The target is an IPT/TIG domain-containing protein from Streptomyces: MMTMSLQIDSIDPAQGKQGDQVTLTGTLLRAQALRWGEEEWEEGQWEGGGSKPGEAEIYFTVPEGEGTIQVVAVNGDEQSNAVEFTYV

The starting antibody Fv, numbered sequentially along each chain, is: VH: QVQLVQSGAEVKKPGASVKVSCKGSGYTFTRYAIHWVRQAPGQRLEWIGEIDPKDGDTKYNQKFKGRVTLTVDISASTAYMELSSLRSEDTAVYYCARPLFSSEFLVAFAIWGQGTLVTVSS VL: DVVMTQSPLSLPVTPGEPASISCRSSQSLLYYDGLYELNWYLQKPGQSPQLLIYGASFRRSGVPDRFSGSGSGTDFTLKISRVEAEDVGVYYCMQGLHSPLTFGQGTKVEIK

Predicted complex (target, then binder):
């Protein structure tokens, strides 16, 4: 039986600008929120999908910003590893 | 906010048709299938079918095949369900619903329209 | 069609007490190792259904942790550890694996 611990395996693209579409892939079926830097995003600021349980996906549109942002999937006090997005 | 908003209640005679609309907002409309579910008074929920807005592909519960047509208008972010040859037993609240996920697995209806009462009476 | 059978169909409860609802399917709901396509919904009086549990045991965002789902194969359970007045309504299980998608009969939870 697979452990459903939250994990982000990839972020694509890992760099870009406001308006770009980003896909996170990983063990994400239990994600309830996405943390973008210090902000926790509501339903509608990100969307979920994927083709297989171990390859669940989260989609979002890059907001206005700059620098390098830490991205974390969250379920209450549980959080995934962080991945980075860099504004270019 | 993510929501589905349906058209208003309808009263129909047997043999007529009804077309219920379901407008999605606050999300990428073409990413998720729209499902239709009905609930006759005092009865369980019953799945009617689904439509993929991206290509218009449909799946129907065989119970309704031949009488139900699901369509979408992508430019209006709106799905439609048309049910023909209405009978009194078609009296029910009709819901549109969107899955939590954009994939075909783990079909879990996270977003529901408010429901549309269709009454079929002579 | 996959038949979904709930028990009990009526469940009077006292606030603060636990509640348990059983759902059985006529076929296995196993989609992938450890993942079952079994959902629980609550329909409060006069409202649309709302999703509580998906994948047999995963709580939807915003659902209180007093709700828990469990089970495997064909036998599933929804538990409410301490029932609150706002939990009244009809609870439905639904299977999402086999076409057509099918729901249980519903379990009416009400304050006694």
């Amino acid at each position: 039986m697979m452990t459903m611990s939250l994990q982000i395996d990839s972020i694509d693209p890992a760099q870009g600008k406001q308006g770009d579409q980003v896909t996170l892939t990983g063990t994400l079926l239990r994600a309830q929120a996405l943390r973008w830097g210090e902000e926790e995003w509501e339903e509608g600021q990100w969307e979920g999908g994927g083709s297989k349980p171990g390859e669940a996906e989260i989609y979002f549109t890059v907001p206005e910003g700059e620098g390098t942002i830490q991205v974390v999937a969250v379920n209450g006090d549980e959080q995934s590893n962080a991945v980075e997005f860099t504004y270019v | 906010q993510v929501q589905l908003v349906q058209s208003g209640a309808e009263v129909k005679k047997p043999g007529a048709s009804v077309k219920v609309s379901c407008k999605g907002s606050g999300y990428t409309f073409t990413r998720y299938a729209i499902h239709w579910v009905r609930q006759a008074p005092g009865q369980r929920l019953e799945w009617i079918g689904e439509i993929d807005p991206k290509d218009g592909d449909t799946k129907y519960n065989q119970k309704f095949k031949g009488r139900v047509t699901l369509t979408v208008d992508i430019s209006a972010s709106t799905a439609y369900m048309e049910l023909s040859s209405l009978r009194s037993e078609d009296t029910a609240v009709y819901y549109c619903a969107r899955p939590l996920f954009s994939s075909e697995f783990l079909v879990a209806f996270a977003i529901w329209g408010q429901g549309t009462l269709v009454t079929v009476s002579s | 069609d996959v038949v979904m059978t709930q028990s009990p169909l009526s469940l009077p409860v006292t606030p603060g007490e636990p509640a348990s609802i059983s759902c059985r399917s006529s076929q296995s709901l196993l989609y992938y190792d450890g993942l079952y396509e079994l959902n629980w919904y609550l329909q409060k009086p006069g409202q649309s259904p709302q999703l509580l549990i998906y994948g047999a045991s995963f709580r939807r965002s915003g659902v209180p942790d007093r709700f828990s789902g469990s089970g495997s194969g064909t036998d599933f359970t929804l538990k409410i550890s301490r029932v609150e007045a706002e939990d009244v309504g009809v609870y439905y299980c639904m299977q999402g694996l086999h076409s057509p998608l099918t729901f249980g009969q519903g379990t009416k939870v009400e304050i006694k």

All structures and binding outcomes here are computed predictions, not laboratory measurements.

What is the net effect on binding when the starting design takes heavy Arg31Leu and heavy Phe105Ala?

A large predicted loss, so the start remains the baseline. In CDR-H1, heavy Arg31 forms a salt bridge with target Glu47 and rests against Tyr59, while heavy Phe105 in CDR-H3 covers target Leu29 and Gly50 through Pro53. The variant cannot be placed reliably on the target. Losing the charge, the ring or both could be responsible.

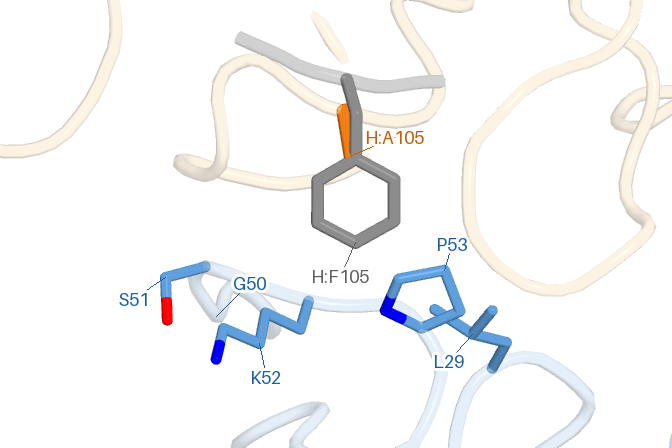
Heavy Phe105Ala is overlaid on the earlier pose near target Leu29 and Gly50 through Pro53, with the old side chain gray, the new one orange and the target blue. Throughout, dashed lines are the polar contacts of just the one model drawn; the text follows the consensus of the predictions, so the two can differ.

Does binding get worse or better with heavy Phe101Gly and light Gly34Asp?

Worse, the prediction says, and neither mutation is kept. Heavy Phe101 in CDR-H3 lies against target Leu29, Gly48 and Gly49, whereas light Gly34 in CDR-L1 has no stable contact. Stripping away the ring and loosening the loop is a plausible cause, but the variant's placement is uncertain and the aspartate may contribute.

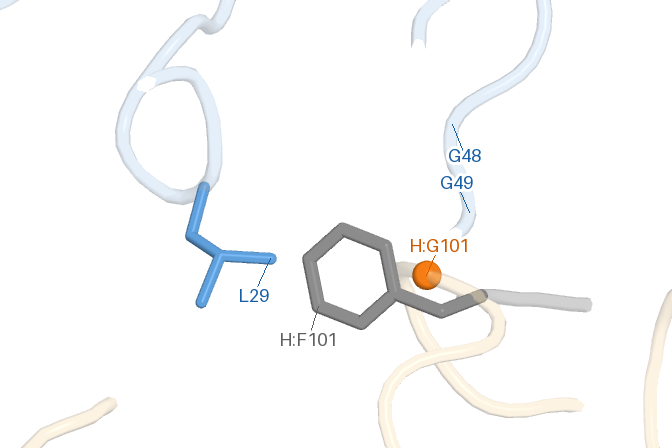
Heavy Phe101Gly is shown with target Leu29, Gly48 and Gly49.

How does light Asp33Glu compare with the baseline?

It is predicted to outperform it by a wide margin, and becomes the new baseline. This CDR-L1 aspartate only grazes target Met1 and Met2. Glutamate carries the same charge on a longer side chain but finds no steady contact at this step, so the contacts do not explain the gain.

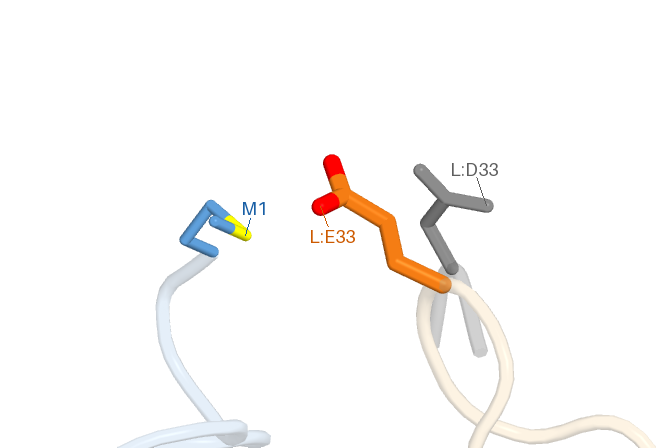
Light Asp33Glu is shown with target Met1.

Is the variant with heavy Tyr32Arg and light Tyr32Met going to bind worse?

Yes, far worse by prediction, and it is set aside. Heavy Tyr32 in CDR-H1 leans on target Glu47 and hydrogen-bonds to the Gly48 backbone, while light Tyr32 in CDR-L1 meets target Pro53 and Gly54. No dependable pose emerges for the variant. Flexible side chains may fit poorly where one or both flat rings sit.

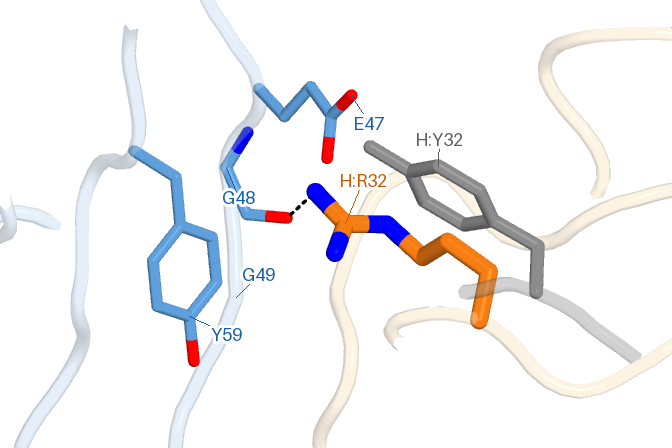
Heavy Tyr32Arg is shown with target Glu47, Gly48, Gly49 and Tyr59.

Does the variant with heavy Arg98Ala and light Tyr31Ser lose affinity?

Yes, predicted affinity falls sharply, and the baseline stays. Heavy Arg98 in CDR-H3 only brushes target Glu43, as light Tyr31 in CDR-L1 does target Leu29 and Gly54. Such faint contacts hardly explain why the variant lacks a reliable pose. Either residue might instead help hold its loop in shape.

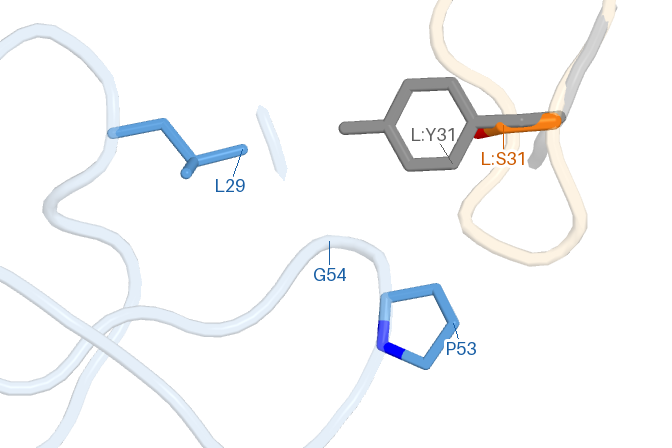
Light Tyr31Ser is overlaid on the earlier pose near target Leu29, Pro53 and Gly54.

What is the net effect of heavy Phe105Trp on binding?

A predicted net loss, so the baseline is unchanged. The phenylalanine now sits against target Lys52 and Pro53. Tryptophan keeps these contacts, reaches target Leu29 and hydrogen-bonds to the Gly50 backbone. However, heavy Tyr32 loses its bond to target Gly48, and heavy Ser103 its packing against target Gly50. In this setting, the larger ring may gain contacts at its neighbors' expense.

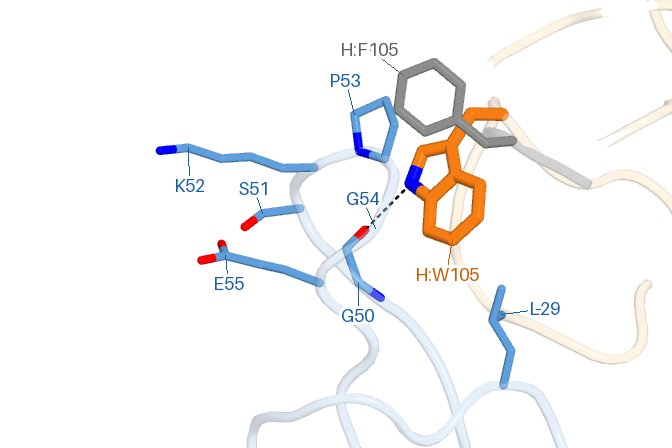
Heavy Phe105Trp is shown with target Leu29 and Gly50 through Glu55.

Is binding worse or better with heavy Arg31Phe and light Arg59Tyr?

Most likely neither, by prediction, and the pair is not kept. Heavy Phe31 gives up the salt bridge but still lies against target Glu47 and Tyr59. In CDR-L2, light Arg59's backbone hydrogen bond to target Gln32 gives way to glancing contact with Gln32 and Asn75.

Gains elsewhere may compensate: heavy Phe101 reaches target Ala56, heavy Ser102 forms a backbone-to-backbone bond with target Gly50, and light Tyr54 hydrogen-bonds to target Gln32.

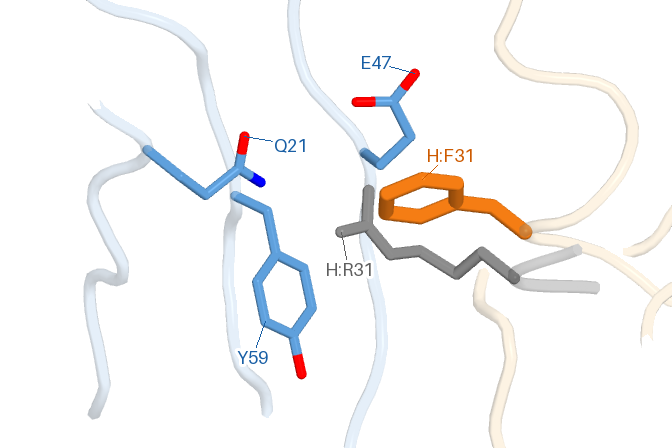
Heavy Arg31Phe is shown with target Gln21, Glu47 and Tyr59.

How does the binder fare with heavy Leu100Lys and light Arg60Gly?

It is predicted to roughly match the baseline, which stays. Heavy Leu100 in CDR-H3 skims target Glu43 and Gly48, and lysine likewise only skims Leu29, Ala31, Gln32 and Gly48. In CDR-L2, glycine removes the salt bridge to target Glu43, suggesting that this bridge is dispensable here. Light Ser61 trades packing against target Gln32 for a backbone hydrogen bond, and heavy Phe101 loses contact with target Gly48.

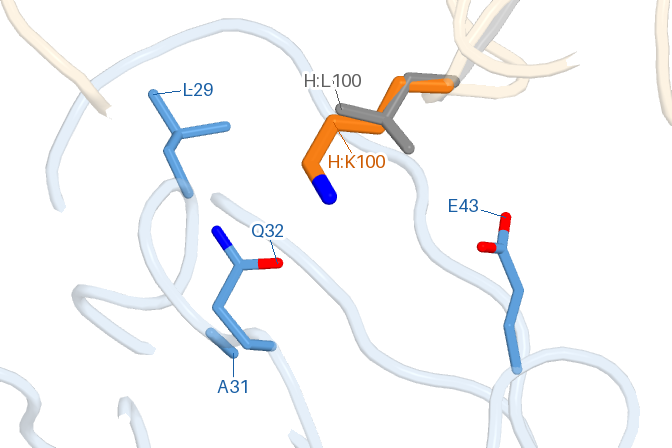
Heavy Leu100Lys is shown with target Leu29, Ala31, Gln32 and Glu43.

Will heavy Arg31Leu with light Arg60Leu make binding worse?

Yes, predicted binding is much worse, and both are dropped. The mutations remove the salt bridges to target Glu47 and Glu43, respectively, and no trustworthy pose results. Each arginine has been replaced in another step without a net cost, so the trouble may be losing both together, or a poor fit of leucine at heavy position 31.

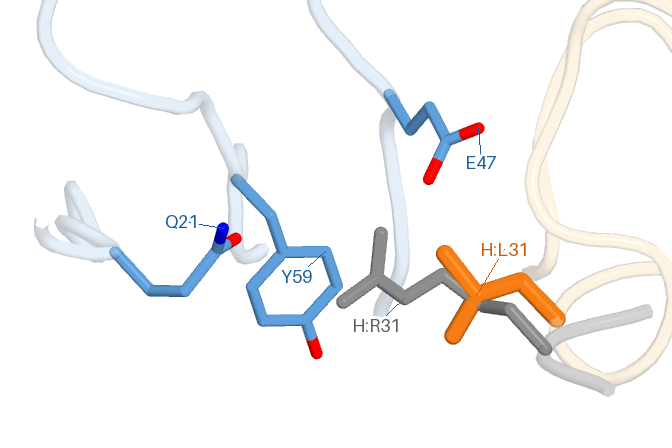
Heavy Arg31Leu is shown with target Gln21, Glu47 and Tyr59.

Does light Ser99Thr cost any affinity?

No, predicted affinity is about the same, and the baseline keeps serine. Neither side chain at this CDR-L3 position engages the target steadily, which is probably why an extra methyl group matters little.

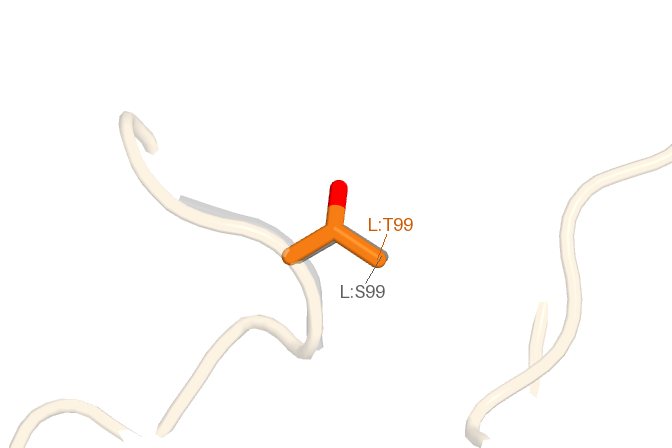
Light Ser99Thr is shown with no target residue close enough to draw.

What is the net effect of combining heavy Phe101Trp and heavy Phe105Trp?

A predicted net gain in binding, and both enter the baseline. Heavy Phe101 meets target Leu29 and Gly48, while tryptophan also spreads over Leu28, Trp46, Gly49 and Ile58. Heavy Trp105 retains target Lys52 and Pro53, adds Leu29 and Gly50, and hydrogen-bonds to the Gly50 backbone, though heavy Ser103 again loses its packing there.

Since heavy Phe105Trp alone is unfavorable, heavy Trp101 appears to make the difference, by itself or in cooperation with it. Its broad indole plausibly suits a patch of hydrophobic side chains and exposed glycine backbone.

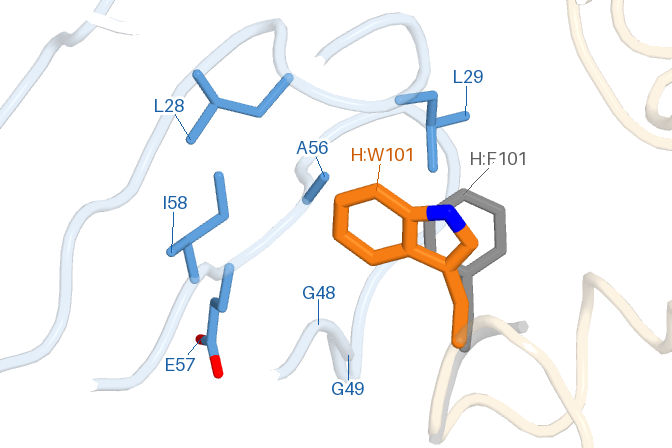
Heavy Phe101Trp is shown with target Leu28, Leu29, Gly48, Gly49 and Ala56 through Ile58.

Do heavy Glu104Pro and light Glu37Leu make binding worse or better?

Better, according to the prediction, and both are carried forward. Neither glutamate has a lasting target contact. Heavy Pro104 in CDR-H3 just grazes target Gly50, and light Leu37 in CDR-L1 still has no steady partner on the target. Nearby, heavy Ser102 and Ser103 gain hydrogen bonds to the backbone of target Gly48 through Gly50. Heavy Tyr32 loses its bond to target Gly48, and light Leu35 its contact with target Leu29.

Proline may steady the loop, and shedding negative charge may suit an acidic target, but this step cannot separate the mutations.

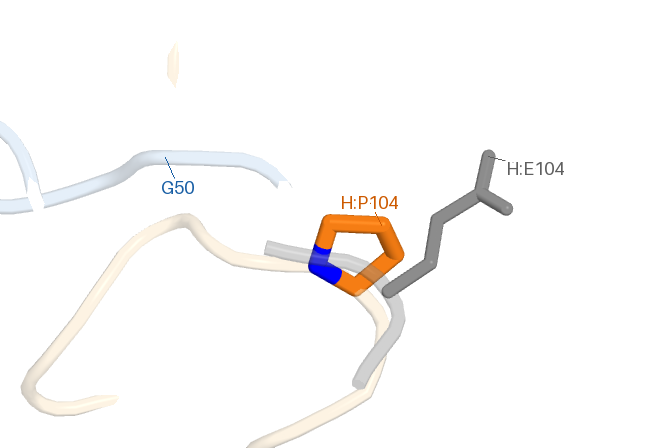
Heavy Glu104Pro is shown with target Gly50.

How does light Tyr32Ile measure up to the baseline?

It is expected to perform about equally and is not adopted. Isoleucine sits against target Met2 and Pro53 just as tyrosine does, suggesting that nonpolar bulk suffices here. Heavy Tyr32 regains its bond to target Gly48, while heavy Trp101 loses contact with target Gly49, and light Leu35 with target Pro53.

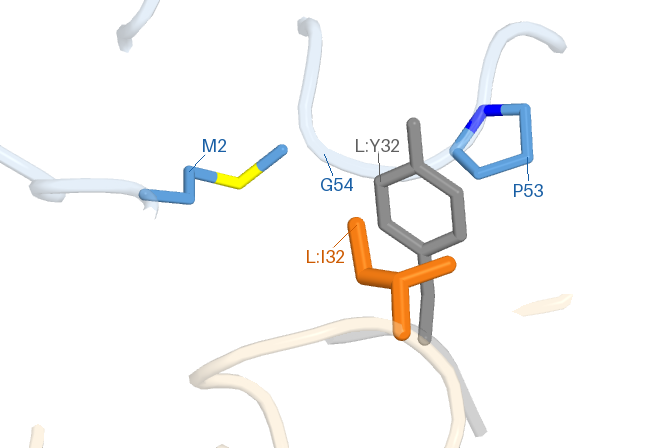
Light Tyr32Ile is shown with target Met2, Pro53 and Gly54.

Is the variant with heavy Thr28Asn and heavy Trp105His going to bind worse?

Yes, it is predicted to, and the baseline holds. In CDR-H1, heavy Asn28 keeps the backbone hydrogen bond to target Glu47 but lacks threonine's side-chain bond. Heavy Trp105 covers target Leu29 and Ser51 through Pro53 and bonds to the Ser51 backbone, whereas the smaller histidine retains only Pro53. Either loss could matter.

Elsewhere, heavy Tyr32 bonds to target Gly48 and heavy Leu106 meets target Leu29, but heavy Ser103 loses its bond to target Gly49 and light Tyr32 its contact with target Met2.

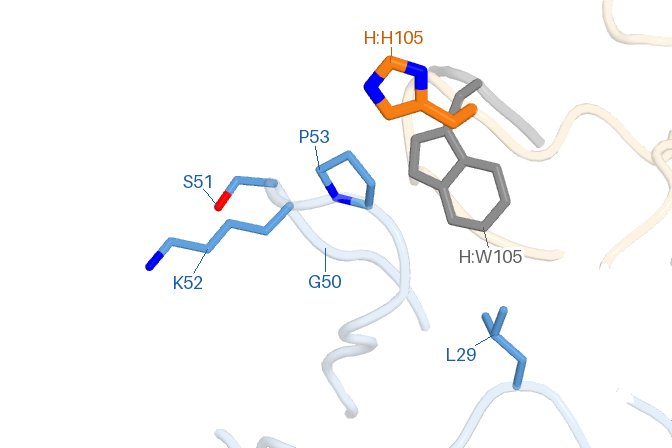
Heavy Trp105His is shown with target Leu29 and Gly50 through Pro53.

Is affinity lost with heavy Arg31Leu and heavy Trp101Pro?

Yes, predicted affinity drops steeply, and neither is kept. Heavy Arg31 supplies the salt bridge to target Glu47 and contact with Tyr59, while heavy Trp101 spans target Leu28, Leu29, Trp46, Gly48, Gly49, Ala56 and Ile58. The variant cannot be positioned with confidence. Proline probably cannot cover that patch and may bend the loop, though leucine may share the blame.

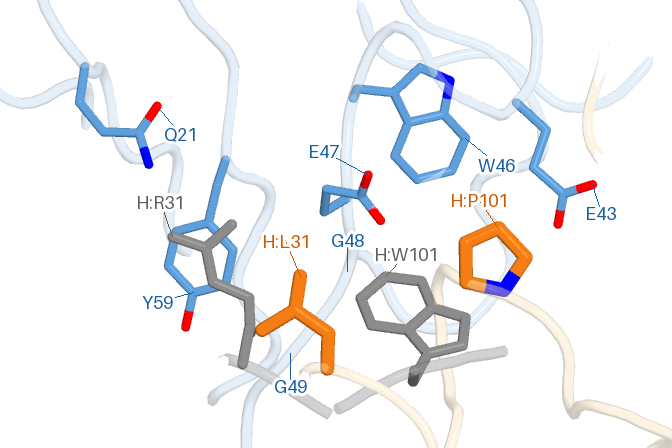
Heavy Trp101Pro and heavy Arg31Leu are shown with target Gln21, Glu43, Trp46 through Gly49, and Tyr59.

Which design comes out best overall?

It carries light Asp33Glu and Glu37Leu with heavy Phe101Trp, Glu104Pro and Phe105Trp. It is predicted to bind far better than the start, with a confidently modelled interface. Its sequence is: VH: QVQLVQSGAEVKKPGASVKVSCKGSGYTFTRYAIHWVRQAPGQRLEWIGEIDPKDGDTKYNQKFKGRVTLTVDISASTAYMELSSLRSEDTAVYYCARPLWSSPWLVAFAIWGQGTLVTVSS VL: DVVMTQSPLSLPVTPGEPASISCRSSQSLLYYEGLYLLNWYLQKPGQSPQLLIYGASFRRSGVPDRFSGSGSGTDFTLKISRVEAEDVGVYYCMQGLHSPLTFGQGTKVEIK

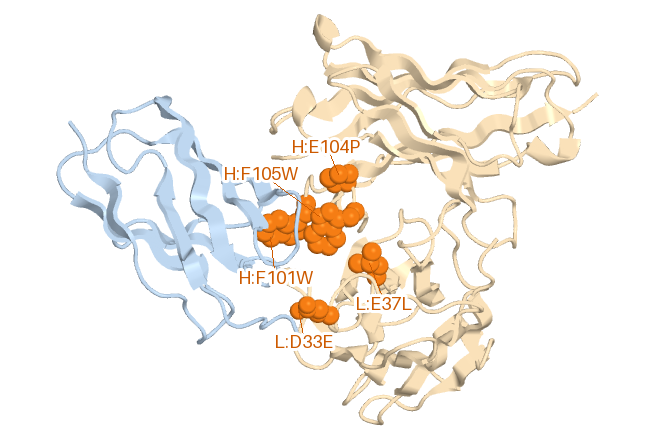
The final complex shows the target in pale blue and the binder in pale orange, with side chains that differ from the start as orange spheres.

What does this target want from a binder?

The predictions favor large aromatics in CDR-H3: heavy Trp101 over the patch around target Leu29, Trp46 and Ile58, paired with heavy Trp105 along target Ser51 through Pro53. Between them, the small polar heavy Ser102 and Ser103 bond to the target's glycine-rich backbone. Heavy Pro104 and light Leu37 are favored together over glutamates.

Around this core, heavy Thr28, Arg31 and Tyr32 offer target Glu47 a hydroxyl, a positive charge and a ring. Light Tyr31, Tyr32 and Leu35 give target Pro53 nonpolar cover, with isoleucine tolerated at light position 32. Glutamate is strongly favored over aspartate at light position 33, and in the final model it touches target Met2 and bonds to its backbone. Light Arg60's salt bridge appears more negotiable.

The predictions argue against shrinking heavy positions 101 and 105, placing leucine at heavy position 31, or replacing both Tyr32 residues, or heavy Arg98 and light Tyr31, together, though all these warnings come from paired mutations. They also disfavor heavy Phe105Trp on its own, despite the contacts it adds.